# Antibody Fv substitutions against a lactococcin 972 family bacteriocin

The target was a bacteriocin of the lactococcin 972 family. Its binding site spanned strands and adjoining loops, mixing aromatic side chains with polar and charged ones.

Target sequence: MNTKDGTQMNVKKVMAGVALTGALVTAGAGAANAWTQWPVEGGTWNYGYNAGVYSDYINSTCHGSSVYTDWGNSISVNTPPDKWANAWHTGNTWTHNSWYYRTC

Starting Fv: VH: EVQLVQSGAEVKKPGSSVKVSCKASGGTFSNYYISWVRQAPGQGLEWMGGIAPISGTTNYAQKFQGRVTITADESTSTAYMELSSLRSEDTAVYYCARFLIYEGAWEFGFDSWGQGTLVTVSS VL: NFMLTQPHSVSESPGKTVTISCTRSSGKISFNYVYWYQQRPGSAPTTVIYRDSERPSGVPDRFSGSIDSSSNSASLTISGLKTEDEADYYCQSYLGPFTPIVFGGGTKLTVL

Computed backbone of the complex, before any changes:
Amino acid sequence: MNTKDGTQMNVKKVMAGVALTGALVTAGAGAANAWTQWPVEGGTWNYGYNAGVYSDYINSTCHGSSVYTDWGNSISVNTPPDKWANAWHTGNTWTHNSWYYRTC
Amino acid sequence: EVQLVQSGAEVKKPGSSVKVSCKASGGTFSNYYISWVRQAPGQGLEWMGGIAPISGTTNYAQKFQGRVTITADESTSTAYMELSSLRSEDTAVYYCARFLIYEGAWEFGFDSWGQGTLVTVSS
Amino acid sequence: NFMLTQPHSVSESPGKTVTISCTRSSGKISFNYVYWYQQRPGSAPTTVIYRDSERPSGVPDRFSGSIDSSSNSASLTISGLKTEDEADYYCQSYLGPFTPIVFGGGTKLTVL
């Protein structure tokens, strides 16, 4: 099992900092902030805000995604290759949020 | 033993509103996403929108944006769908249906459907 | 957004096998699960296949679901057709949390 889904302190800090400094509070945005990365483990990782916080991850191997906020968490099940793992929980730009992906 | 029981049939005039209820029994209400799906006579299923009761967050199909309001009352395990500015083409059976979002794991497949509520819009 | 396209109708004799297709217009159908619903006249839909190919409790094993990535389609296959299988069948998929739920147009199955 790959532990990068919830144990990357650098990833957690970068994700929170990026999410908080990217157009999170701009009055003109109107939409949730969303980011895409292509992890070294492969696949596509989409995460950010959408009526809460979300983390979506797809990869060609067993994988998952998770989010944590001050109000709870969402941890996807282990997801088969080439299916989106989805995680969502209540949260906003003022809660302490973290976003993760993992491989199995 | 999960049941979704909807309110009874309604006859409405054009321009009015209708509010249909969907009471859930069995399971923990906050573990589900509740959707409303309608079916006009002889037509297919049409998703209208839904709600995650745990947060009150709603999502509406673009076609119904501005006319539909979906709410939920956790204390009574009941979801509601209100459709305003009714037209004759809104005559349909309105179903509620739910899928699991337990611990944030979204199933996206409905495991239960209400019995349907016929709404007839006529002059 | 995307659409799911089904044949309007299919027919086949009792005891035979029928396959109902469900083709996704954009994005890969394999990236999200497909669900299948049966609706008899005058009744609410019921789930006959979830997560592409799994059967809920009580659904006969003659109902099966599959995905064909090359045609970007899902299929519901019913073997050993019975007259009670005569119904409308809908496929359904999605993109993710708080995105629209998409149904196919529906297929009327006639068992002759």

All complexes described here were modelled, and their binding outcomes were predicted rather than measured. Binder residues carry H: or L: for the heavy or light chain, while target residues have no prefix. Numbering is sequential along each chain and follows no antibody scheme.

Initially, H:Trp106 and L:Phe98 rested against Trp88, and L:Asp52 formed a salt bridge with Lys83. Each variant was made from the incumbent, the best design up to that point.

## H:A105P/L:F31L/L:P97S

Variant H:A105P/L:F31L/L:P97S increased predicted affinity relative to the starting design. In CDR-L3, L:Pro97 had touched Asn86. Serine, which offers a hydroxyl and a backbone NH, instead hydrogen-bonded to Asn50, Asp56 and the Ala87 backbone, and lay against Tyr54. L:Leu31 kept the backbone bond to Trp84 and packed there in place of phenylalanine's contacts with Ile58 and Asp82. Neither residue at H:105 made steady contact.

The pose shifted, bringing heavy-chain contacts with Trp71, Trp88 and Thr90 but losing a bond to Ser74. All three substitutions were carried forward.

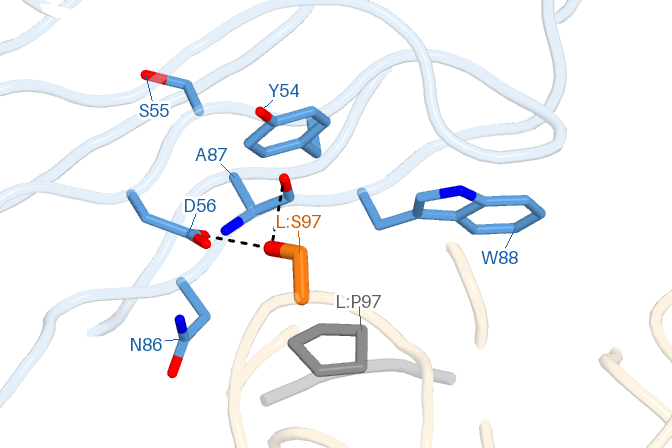
L:P97S near Tyr54, Asp56 and Ala87, with the old side chain gray, the new one orange and target residues blue. Throughout, dashed lines are the polar contacts of just the one model drawn; some don't hold up in repeat predictions, and the text doesn't count them.

## H:I54A/L:D52W/L:F98Y

H:I54A/L:D52W/L:F98Y left predicted affinity greatly diminished versus the incumbent. The original residues had engaged Trp71, Lys83 and Trp88, respectively, and the variant could not be placed reliably. Losing hydrophobic bulk and the salt bridge may both have contributed.

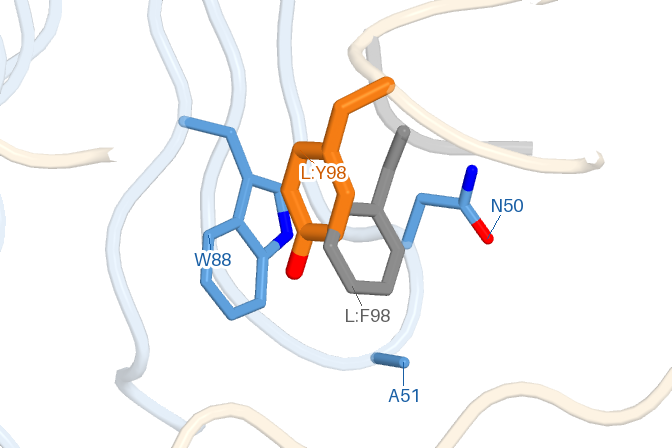
L:F98Y overlaid on the earlier pose, near Asn50, Ala51 and Trp88.

## H:P105A

Predicted affinity after H:P105A was sharply reduced. This reversion in CDR-H3 gave no dependable pose, although the proline had lacked any steady contact. Contacts did not explain the loss, but an effect on loop shape was possible.

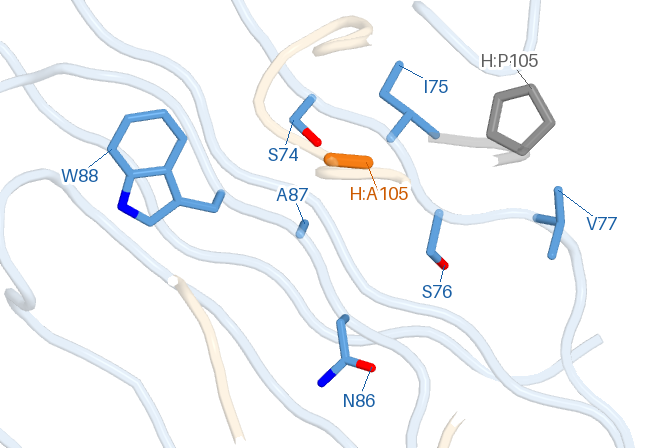
H:P105A overlaid on the earlier pose, near Ser74, Ser76 and Val77.

## L:S30Q/L:S97V/L:F98V

L:S30Q/L:S97V/L:F98V in the binding loops was predicted to strongly disfavor binding. L:Ser30 had bonded to Lys83 through its backbone, L:Ser97 to Asp56 through its hydroxyl, and L:Phe98 had met Trp88. The new pose was uncertain, but the valines could supply neither the hydroxyl nor the aromatic ring.

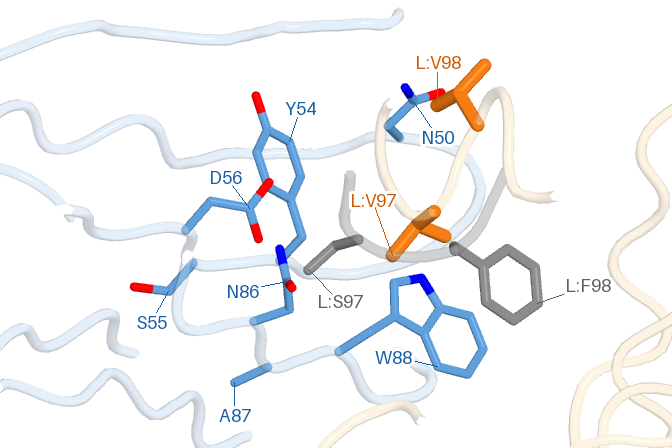
L:S97V/L:F98V with Tyr54, Asp56 and Trp88.

## H:S55D

Against the incumbent, H:S55D was predicted to make a far poorer binder. H:Ser55 in CDR-H2 had nestled against Trp71 and Thr90, hydrogen-bonding to the latter. No trustworthy pose emerged, perhaps because a carboxylate is costly to desolvate beside an indole and cannot replace serine as a donor.

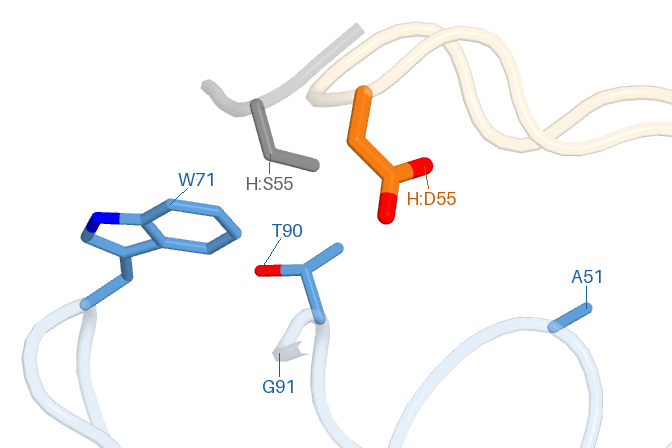
H:S55D with Ala51, Trp71 and Thr90.

## H:P105W/L:S97L/L:F98W

Variant H:P105W/L:S97L/L:F98W greatly decreased computed affinity relative to the incumbent. Its placement was unresolved. Leucine removed the hydroxyl that had reached Asp56 and Ala87, while the tryptophans may have crowded CDR-H3 and the contact with Trp88.

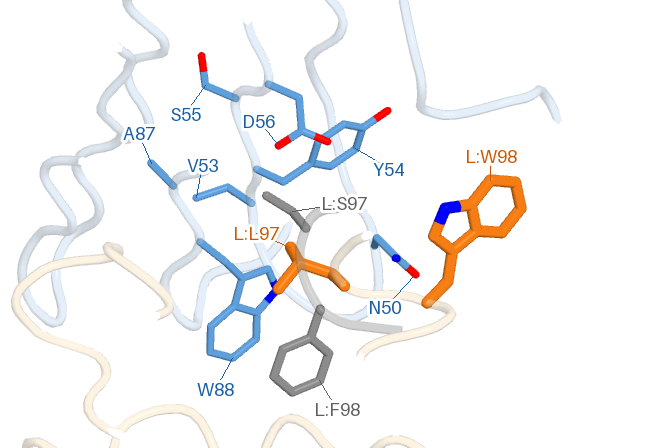
L:S97L/L:F98W overlaid on the earlier pose, near Tyr54, Asp56 and Trp88.

## H:Y102T/H:P105L

With H:Y102T/H:P105L, predicted affinity improved over the incumbent. H:Leu105 reached Ser76, giving this position a steady contact. H:Thr102 gave up tyrosine's bond to the Trp71 backbone and its packing against Gly72 and His89, and L:Ser97 lost its side-chain bonds to Asp56 and Ala87. Leucine's reach may have outweighed these losses, though neither substitution was tested alone. Both were kept.

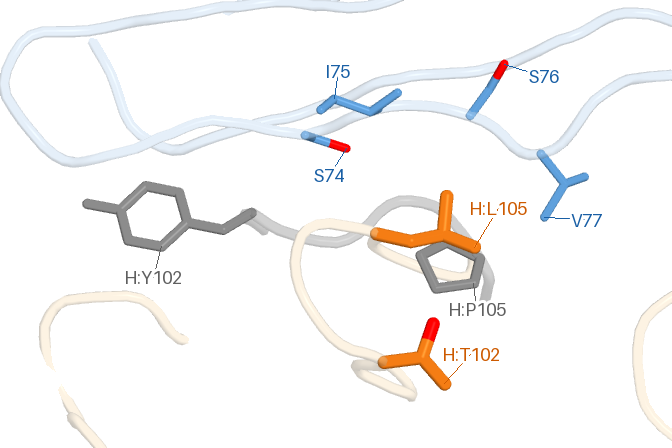
H:P105L/H:Y102T with Ser74 through Val77, the old binder overlaid on the new pose.

## H:S30Y/L:Y33R/L:S97I

Expected affinity after H:S30Y/L:Y33R/L:S97I was much reduced, and no reliable pose remained. H:Ser30 had only grazed Thr90, while L:Tyr33 had lain against Lys83, where arginine could introduce repulsion. Isoleucine added branched, nonpolar bulk where L:Ser97 had met Asn50, Tyr54 and Asp56.

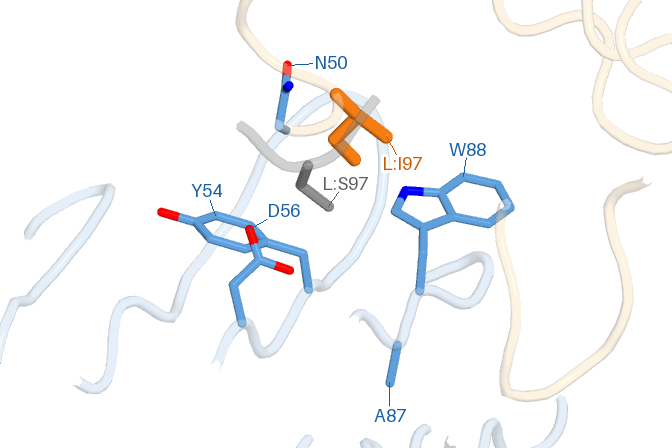
L:S97I with Asn50, Tyr54 and Asp56.

## H:W106F/L:L31D/L:D52Q

H:W106F/L:L31D/L:D52Q at the interface strongly disfavored binding in the prediction. The substitutions shrank the ring against Trp88, put a charge where leucine had met Trp84, and neutralized the partner of Lys83. Without a credible pose or single substitutions, their effects could not be separated.

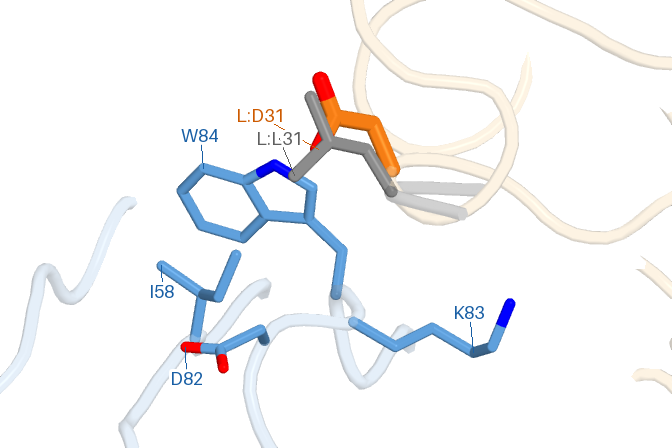
L:L31D overlaid on the earlier pose, near Asp82, Lys83 and Trp84.

## H:S55H/L:F98Y

Against the incumbent, H:S55H/L:F98Y was predicted to give a much poorer binder. H:Ser55 had by then only brushed Ala51 and Asn92, while L:Phe98 still contacted Trp88. The variant's pose was uncertain, and either the larger histidine or the added hydroxyl may have fitted badly.

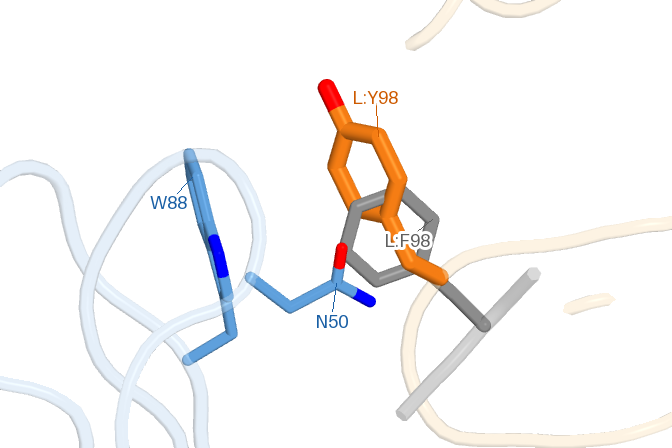
L:F98Y with Asn50 and Trp88.

## H:N59S

Variant H:N59S steeply decreased predicted affinity relative to the incumbent. H:Asn59 in CDR-H2 had hydrogen-bonded to Asn50, whereas serine held no lasting contact. The shorter side chain probably could not span the gap.

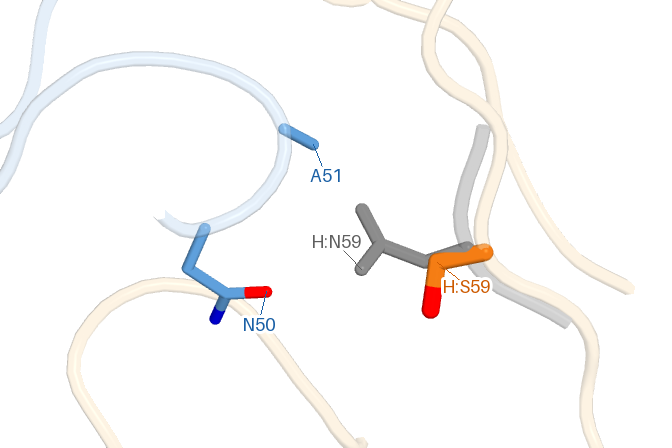
H:N59S with Asn50 and Ala51.

## H:I54Y/L:L31E

H:I54Y/L:L31E left computed affinity far below the incumbent's. H:Tyr54 retained isoleucine's contact with Trp71 but lost Thr90. L:Glu31 preserved the backbone bond to Trp84, yet its packing moved from that ring to Ile58. An acid close to Asp82 may also have been unfavorable.

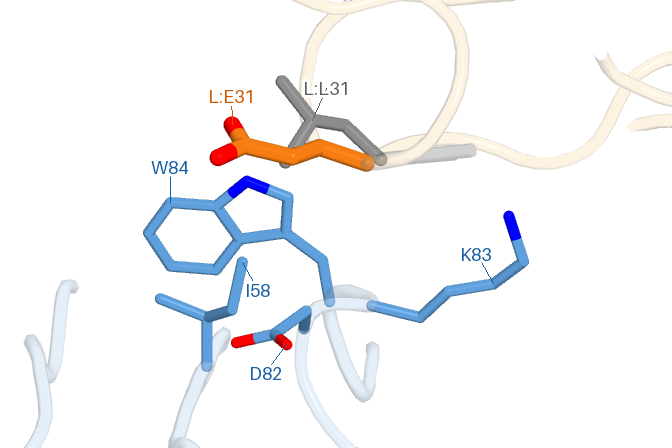
L:L31E with Ile58, Asp82 and Trp84.

## H:N59R/L:G96R

Predicted affinity after H:N59R/L:G96R was reduced. H:Arg59 kept a bond to Asn50, added one to its backbone and touched Ala51. L:Arg96, like glycine, only skimmed Asp56 and Asn86. Elsewhere, light-chain bonds to Lys83 and Asp56 appeared, while L:Ser97 left Tyr54. These changes, mostly gains, did not account for the decline.

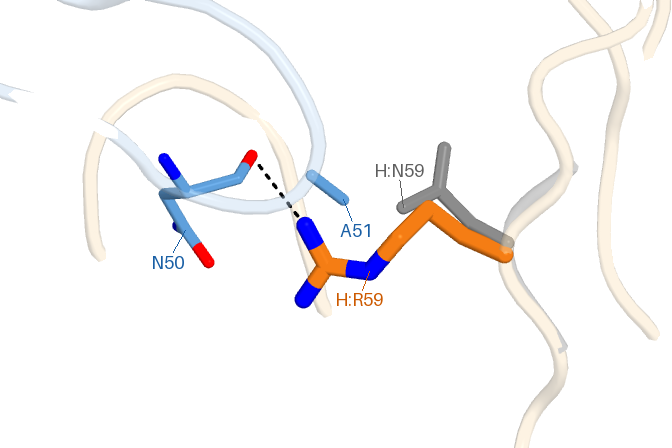
H:N59R with Asn50 and Ala51, the old binder overlaid on the new pose.

## H:T57F/H:L105F/H:W106L

H:T57F/H:L105F/H:W106L within the binding region was predicted to disfavor binding. H:Phe57 kept Ala51 and added Trp88, and H:Phe105 contacted Val77 instead of Ser76. H:Leu106 met Ala87 rather than Trp88. H:Thr102 gained His89, but H:Ile54 lost Trp71 and L:Ser97 lost Tyr54. Breaking the tryptophan pairing was one plausible cost.

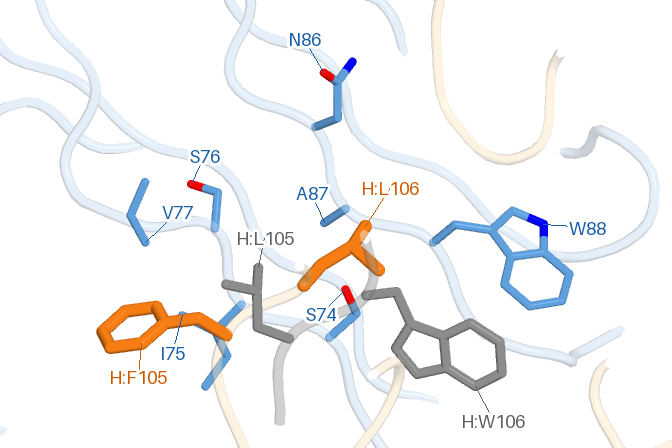
H:W106L/H:L105F with Ser76, Val77, Ala87 and Trp88.

## H:F108V

Against the incumbent, H:F108V was predicted to make a better binder. H:Phe108 had packed against Asn86 and Trp88, while valine made no persistent contact. However, H:Trp106 gained packing with Ser74 and Asn86 and a backbone-to-backbone bond with Ile75, suggesting that the smaller neighbor let it settle onto the strands. L:Ser97 lost contact with Tyr54. The substitution was carried forward.

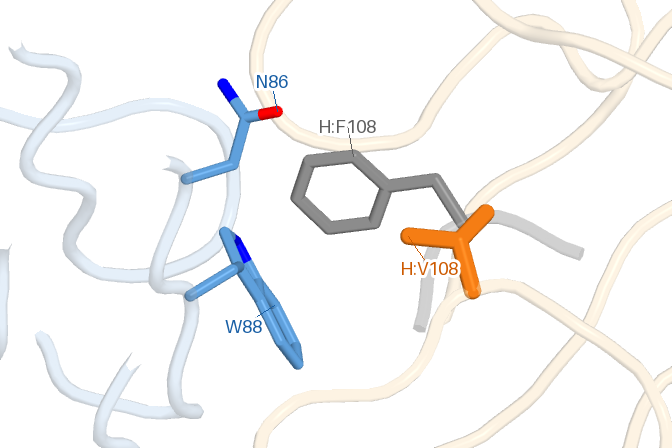
H:F108V with Asn86 and Trp88.

## H:E103S/L:G96N

Variant H:E103S/L:G96N greatly decreased predicted affinity relative to the incumbent. H:Ser103 lost glutamate's hydrogen bond to Asn73. L:Asn96 replaced glycine's backbone bond to Asn86 with a side-chain bond and touched Asp56 and Trp84. Meanwhile, H:Trp106 lost Ser74 and Ile75, and H:Ala52 lost Thr90. The heavy-chain losses apparently outweighed the light-chain gains.

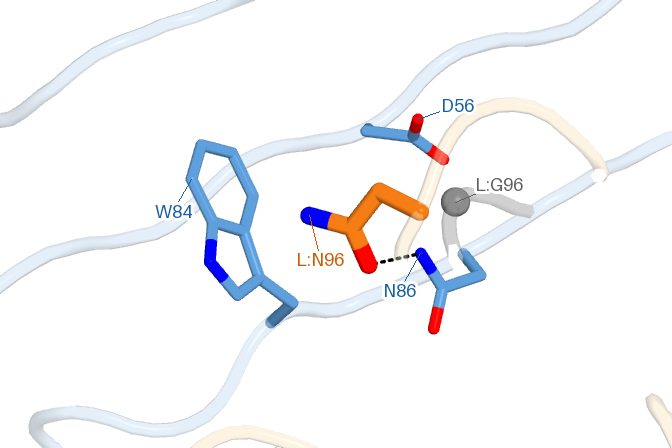
L:G96N with Asp56, Trp84 and Asn86.

## The resulting design

The best design was the H:F108V variant, which differed from the start by H:Y102T/H:A105L/H:F108V/L:F31L/L:P97S. It was predicted to bind far better than the starting Fv, and its interface was modelled with confidence.

Final Fv: VH: EVQLVQSGAEVKKPGSSVKVSCKASGGTFSNYYISWVRQAPGQGLEWMGGIAPISGTTNYAQKFQGRVTITADESTSTAYMELSSLRSEDTAVYYCARFLITEGLWEVGFDSWGQGTLVTVSS VL: NFMLTQPHSVSESPGKTVTISCTRSSGKISLNYVYWYQQRPGSAPTTVIYRDSERPSGVPDRFSGSIDSSSNSASLTISGLKTEDEADYYCQSYLGSFTPIVFGGGTKLTVL

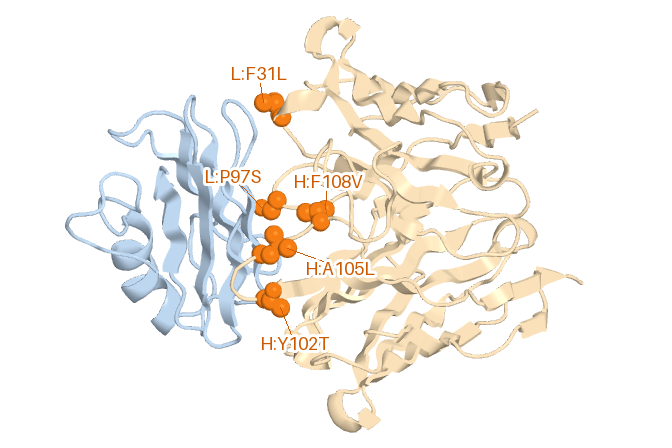
The final complex, with the target pale blue, the binder pale orange and side chains changed from the start as orange spheres.

## What the target wants from a binder

The predictions favored an aromatic cluster of H:Tyr33, H:Trp106 and L:Phe98 around Trp88, with valine preferred to phenylalanine at H:108. Aliphatic side chains covered nearby surfaces: H:Ile54 on Trp71, H:Leu105 on Val77 and L:Leu31 on Trp84.

The favored polar residues were an acid at L:52 for Lys83, glutamate at H:103 for Asn73, and small hydroxyl-bearing serines at H:55 and L:97 for Thr90 and Asp56. Backbone bonds to Ile75, Lys83, Trp84 and Asn86 accompanied them.

The clearest choices to avoid, each tested alone, were alanine at H:105, aspartate at H:55 and serine at H:59. The predictions also went against acids at L:31, aliphatic residues at L:97, and replacements of H:Ile54, H:Trp106, L:Asp52, L:Gly96 or L:Phe98, though that evidence came only from combined substitutions.